A binder for this site had to satisfy charged and nonpolar groups lying side by side. The target was the CRISPR-associated endoribonuclease Cas2 from a Planctomycetaceae bacterium, where helices present carboxylates and an arginine among leucines, with strands and loops nearby. Covering such a surface can bury hydrophobic area, but it also strips water from charges that then need partners.

The target sequence: MSVWIAAYDIADDKRRSRVASVLLRLGQRIQDSVFVLHLEPEDLPALRLELGAELARDDLFDLYPVDQRGHRSQWRWQRPIDEYNPVIDLD

The starting binder, a nanobody: QVQLVESGGGLVRTGGSLRLSCAASGSVSSIYIRKWYRQAPGLQREWIATILKSGATGYASSVEGRFTGSRENEETVYLYLNNLEPEDTAVYYCEVRLAGSPVPYWGQGTQVTVSS

All structures and outcomes here were computed, and none was measured. Numbering runs sequentially along each chain and follows no antibody scheme.

At the start, the nanobody's framework met the target's acidic pair, with Lys35 forming salt bridges to Glu42 and Asp43, and Trp47 and Tyr37 also contacting Glu42. CDR1 and CDR2 lay along the helices, while CDR3 reached the target's Arg25, His38 and Met1. Each candidate was built on the baseline, the best design so far, and compared with it. Edited residues always belong to the binder.

The first candidate, Tyr32Arg, replaced a CDR1 ring that lay against the target's Arg25, Leu26 and Glu50 and hydrogen-bonded to Glu50. It scored below the baseline. No reliable binding arrangement emerged. Arginine could in principle pair with Glu50, but it may have brought positive charge too near Arg25.

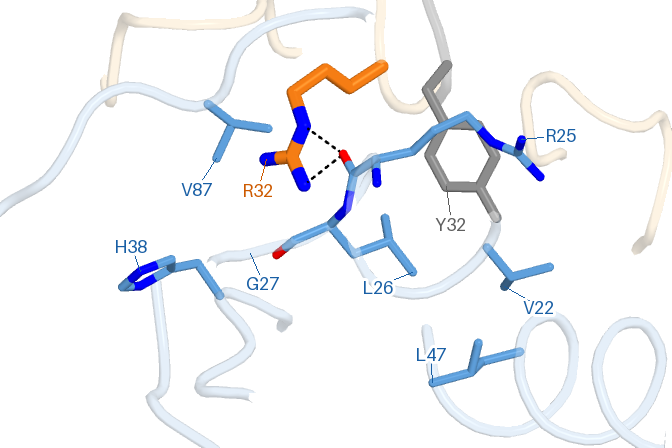
Tyr32Arg near the target's Arg25, Leu26 and Leu47, with the old side chain gray, the new one orange and target residues blue. Dashes in these pictures mark polar contacts in a single prediction; a bond that most other predictions lack is treated as absent in the text.

Thr50Asp + Pro102Phe changed a CDR2 threonine that hydrogen-bonded to the target's Asp43 and a CDR3 proline that grazed Met1 and His38. Predicted binding was much weaker, and the complex could not be modelled with confidence. Repulsion between the new carboxylate and Asp43 was a plausible cause, although the bulky phenylalanine may have contributed.

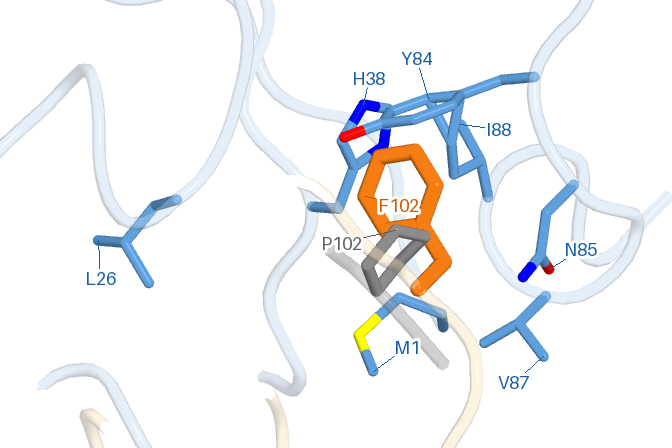
Pro102Phe, overlaid on the baseline pose, near the target's Met1, His38 and Tyr84.

In Ile33Gly + Leu98Phe, both original residues made only marginal contact, Ile33 of CDR1 with the target's Leu26 and Leu98 of CDR3 with Arg25. The modelled interface deteriorated sharply, leaving the binder's placement uncertain. Such light contacts did not explain the loss, and either residue may have been supporting the shape of its loop.

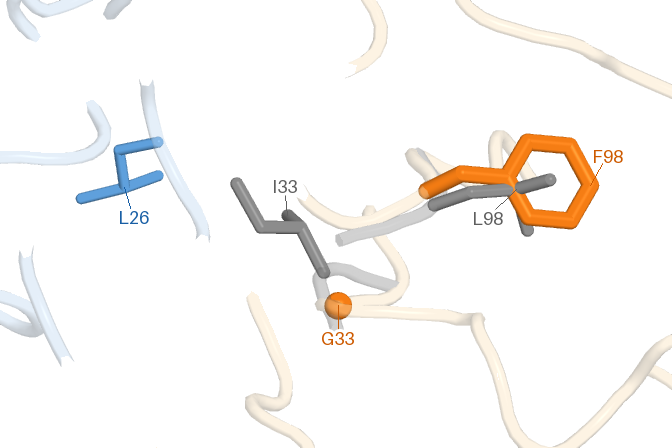
Ile33Gly + Leu98Phe, overlaid on the baseline pose, with the target's Leu26.

Arg97Lys + Ser101Pro altered CDR3, where Arg97 rested on the target's Met1 and hydrogen-bonded to the His38 backbone, and Ser101 had no steady partner. This candidate scored below the baseline and gave no dependable pose. Lysine keeps the charge but lacks arginine's flat array of hydrogen-bond donors, and proline restricts the backbone, so either could have been responsible.

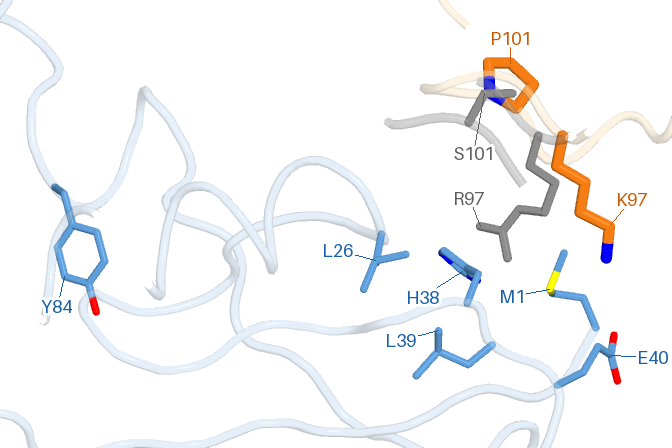
Arg97Lys + Ser101Pro near the target's Met1, Leu26 and His38.

Ser30Asp added a charge at a CDR1 position with no lasting target contact. Predicted binding was essentially unchanged, and the baseline stayed. The aspartate found no partner either, probably remaining in water.

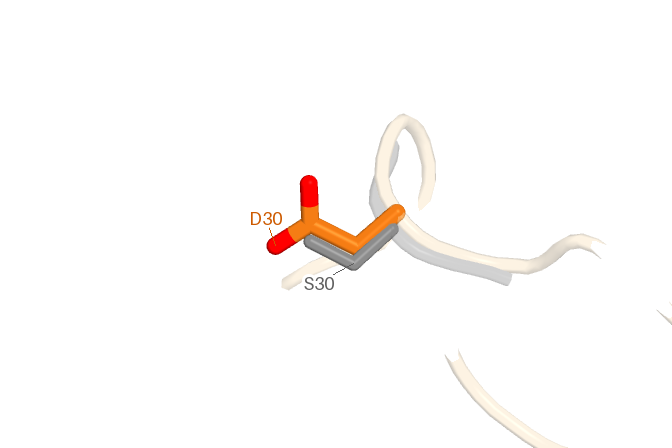
Ser30Asp, with no target residue close enough to be drawn.

Tyr32Leu + Val103Ile exchanged the ring that contacted the target's Arg25, Leu26 and Glu50 and enlarged a CDR3 valine with no regular contact. Predicted binding was weaker, with no well-defined complex. Branched leucine may have fitted poorly where a flat ring had lain, but its effect could not be separated from that of Val103Ile.

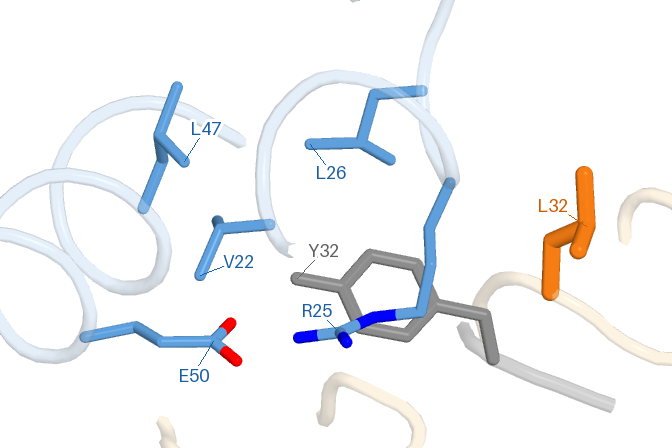
Tyr32Leu near the target's Arg25, Leu26 and Glu50.

Thr50Gln + Thr57Leu replaced two CDR2 threonines, the first bonded to the target's Asp43 and the second just brushing Ala46 and Leu49. The modelled interface deteriorated, and the docking became unreliable. Glutamine can donate hydrogen bonds, but it may have been too long to use threonine's geometry. The larger residue at 57 was another possible cause.

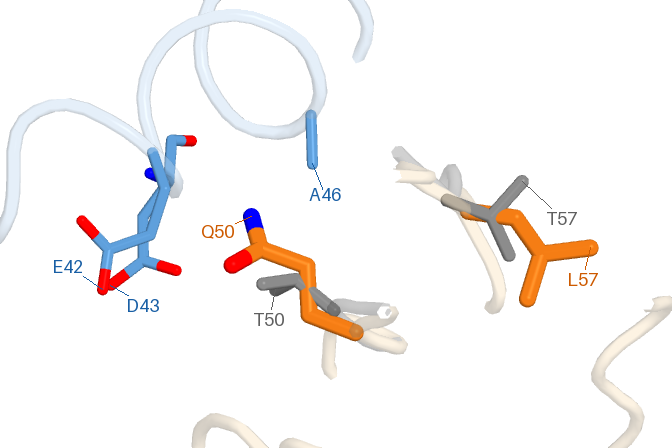
Thr50Gln + Thr57Leu, overlaid on the baseline pose, near the target's Glu42, Asp43 and Ala46.

Ser54Phe + Pro102Thr changed a CDR2 serine that touched and hydrogen-bonded to the target's Glu50, along with the proline at the edge of Met1 and His38. Predicted binding was much stronger, and this candidate became the baseline. Phe54 lay against Arg25, Thr102 made fuller contact with Met1 and His38, and the binder's Thr50 now also packed against Asp43. Aromatic rings can associate favorably with arginine, which may have offset the lost hydrogen bond, though neither edit could be credited alone.

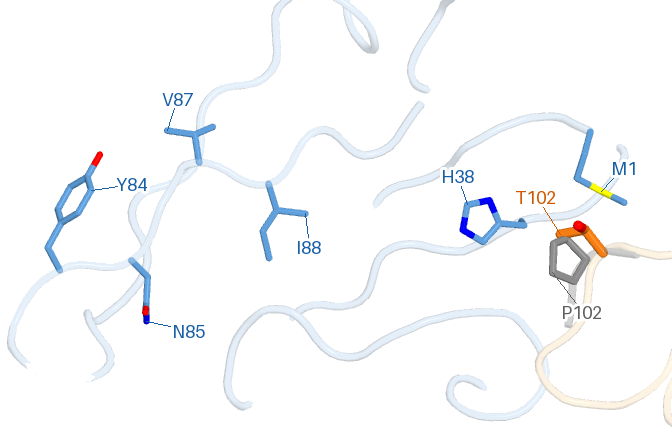
Pro102Thr near the target's Met1, His38 and Tyr84.

Leu98Asp put a carboxylate in place of the CDR3 leucine that skimmed the target's Arg25. It scored below the new baseline. Asp98 formed no salt bridge or other steady contact. Some packing was gained on the target's Val22, Leu26 and Leu47, but the binder's Phe54 left Arg25, Tyr32 lost its packing on Glu50, and Arg97 lost its bond to the His38 backbone. These scattered shifts suggested that leucine helped position the loops.

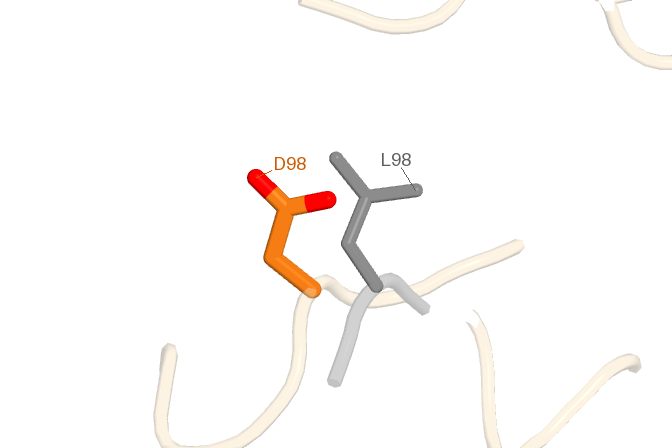
Leu98Asp, with no target residue near enough to appear.

Tyr32Ala + Ile33Met removed the CDR1 ring, with its contacts to the target's Arg25, Leu26 and Glu50, and replaced an isoleucine lightly touching Leu26 and Asp43. The modelled interface improved, and both edits were carried forward. Ala32 touched only Arg25, while Met33 lay against Asp43. In CDR2, Leu52 gained contact with the target's Leu47 and Lys53 with Arg25, although Ala56 left Ala46 and CDR3's Gly100 lost its backbone bond to Arg25. A small residue at 32 may have let CDR2 settle differently, using room that arginine or leucine would not have freed. Flexible methionine may also have helped.

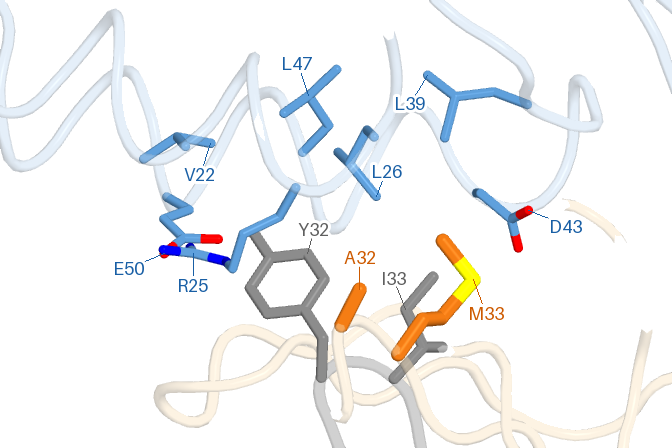
Tyr32Ala + Ile33Met near the target's Arg25, Leu26, Asp43 and Glu50.

Arg97Tyr + Thr102Leu returned to CDR3. In this baseline, Arg97 contacted the target's His38 and bonded to the backbones of Leu26 and His38, while Thr102 rested on Met1 and His38. The candidate scored far below the baseline. Leu102 kept threonine's partners, but Tyr97 touched only Met1. The binder's Phe54 gained contact with Val22 and Glu50, and its Lys53 came close to the like charge of Arg25. That repulsion and the missing backbone bonds were both likely costs.

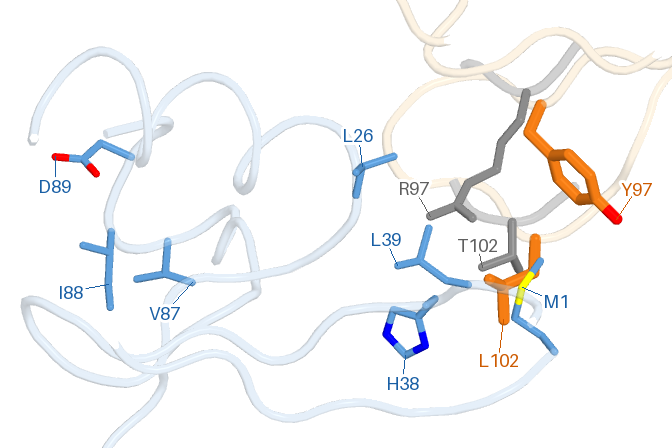
Arg97Tyr + Thr102Leu near the target's Met1, Leu26 and His38.

Leu52Gln + Ala99Thr introduced polar groups where CDR2's Leu52 covered the target's Ala46, Leu47 and Glu50 and CDR3's Ala99 met Arg25. Predicted binding became much weaker, and no trustworthy pose remained. An amide would be expected to suit that largely nonpolar patch poorly, and threonine may also have crowded Arg25.

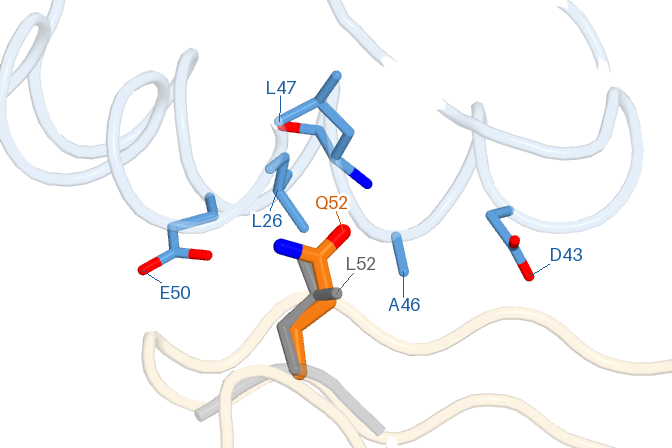
Leu52Gln, overlaid on the baseline pose, near the target's Ala46, Leu47 and Glu50.

Phe54Ser + Thr102Ile took away the ring on the target's Arg25 and changed the threonine on Met1 and His38. The modelled interface deteriorated. Ser54 regained its contact and hydrogen bond with Glu50, and Ile102 kept both of threonine's partners. This suggested that the ring was worth more than the serine's bond, though losing the hydroxyl at 102 could also have mattered.

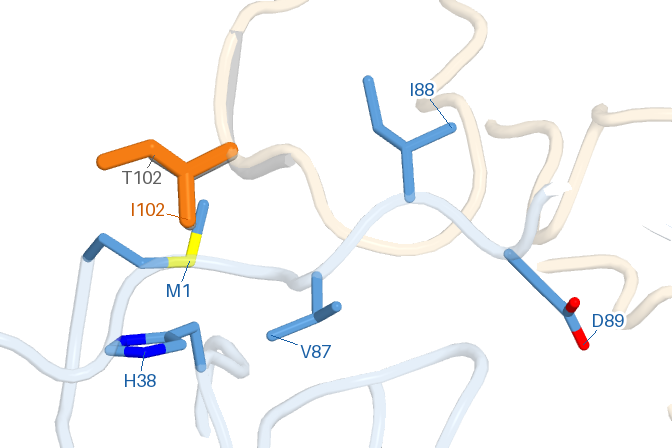
Thr102Ile near the target's Met1, His38 and Val87.

Thr50Pro changed only the CDR2 residue that touched and hydrogen-bonded to the target's Asp43. It scored far below the baseline, and the binder could not be placed reliably. Proline lacks both the hydroxyl and a backbone NH, so it may have broken the bond and distorted the local fold.

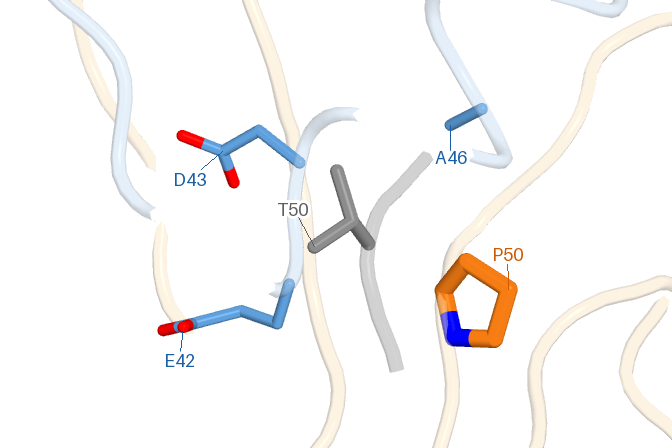
Thr50Pro near the target's Glu42, Asp43 and Ala46.

Ala32Tyr + Lys53Ala replaced two residues that both touched the target's Arg25, restoring the original CDR1 ring and shortening a CDR2 side chain. Predicted binding was much weaker. Tyr32 recovered all its earlier contacts and Gly100 its backbone bond, but Ala53 had no steady partner, Thr50 lost its packing on Asp43, and Leu52 left Leu47. The seating of CDR2 seemed to matter more than the tyrosine's contacts, though either edit could have disturbed it.

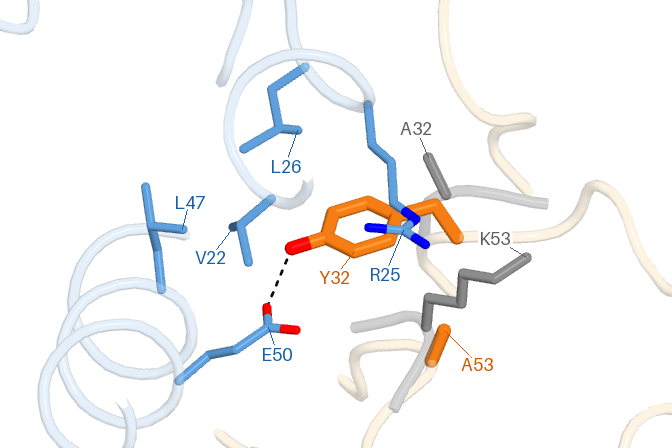
Ala32Tyr + Lys53Ala near the target's Arg25, Leu26 and Glu50.

Thr57Ser removed one methyl group from a CDR2 residue on the fringe of the target's Ala46 and Leu49. The candidate scored above the baseline and replaced it. Serine touched the same residues just as lightly, so its own contacts did not explain the gain.

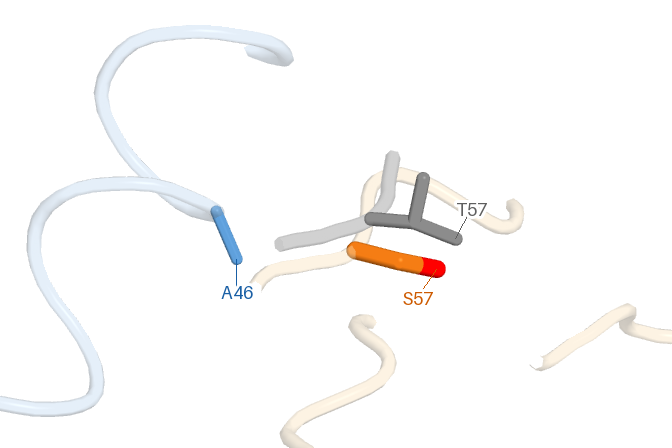
Thr57Ser beside the target's Ala46.

That candidate was the best overall, carrying Tyr32Ala + Ile33Met + Ser54Phe + Thr57Ser + Pro102Thr, and its predicted binding was much stronger than the starting design's.

Its sequence: QVQLVESGGGLVRTGGSLRLSCAASGSVSSIAMRKWYRQAPGLQREWIATILKFGASGYASSVEGRFTGSRENEETVYLYLNNLEPEDTAVYYCEVRLAGSTVPYWGQGTQVTVSS

In its confidently modelled interface, the binder's Gly100 again bonded to the backbone of Arg25, and Ala56 lay on Leu49 and Glu50. Thr102 also reached the target's Tyr84, and Val103 touched Val87.

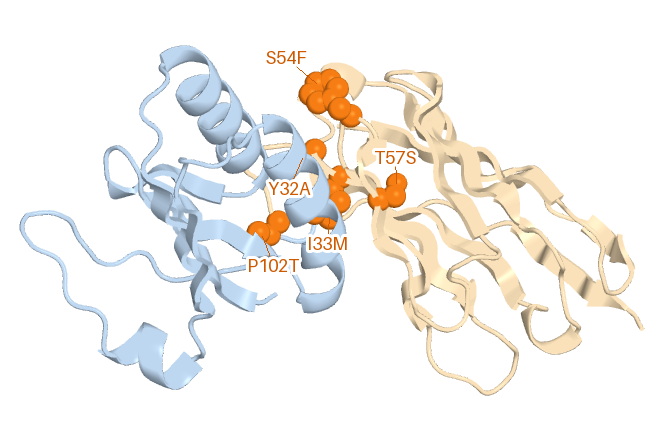
The whole final complex, with the target pale blue, the binder pale orange and side chains that differ from the start as orange spheres.

For this target, the predictions favored meeting Glu42 and Asp43 with the binder's positive Lys35 and the short hydrogen-bond donor Thr50, flanked by Trp47 and Met33. They favored nonpolar Leu52 on Ala46 and Leu47, with a small serine at 57. Around the target's Arg25, they favored aromatic Phe54, the long side chain of Lys53, alanines at 32 and 99, and the backbone of Gly100. Near Met1 and His38, the preferred binder residues were Arg97 and Thr102.

Several of these preferences rested on paired edits or on positions never varied. The clearest things to avoid, each predicted from a single edit, were arginine at 32, proline at 50 and aspartate at 98. Paired edits also argued against an acid facing Asp43, a polar residue at 52 and replacing Arg97.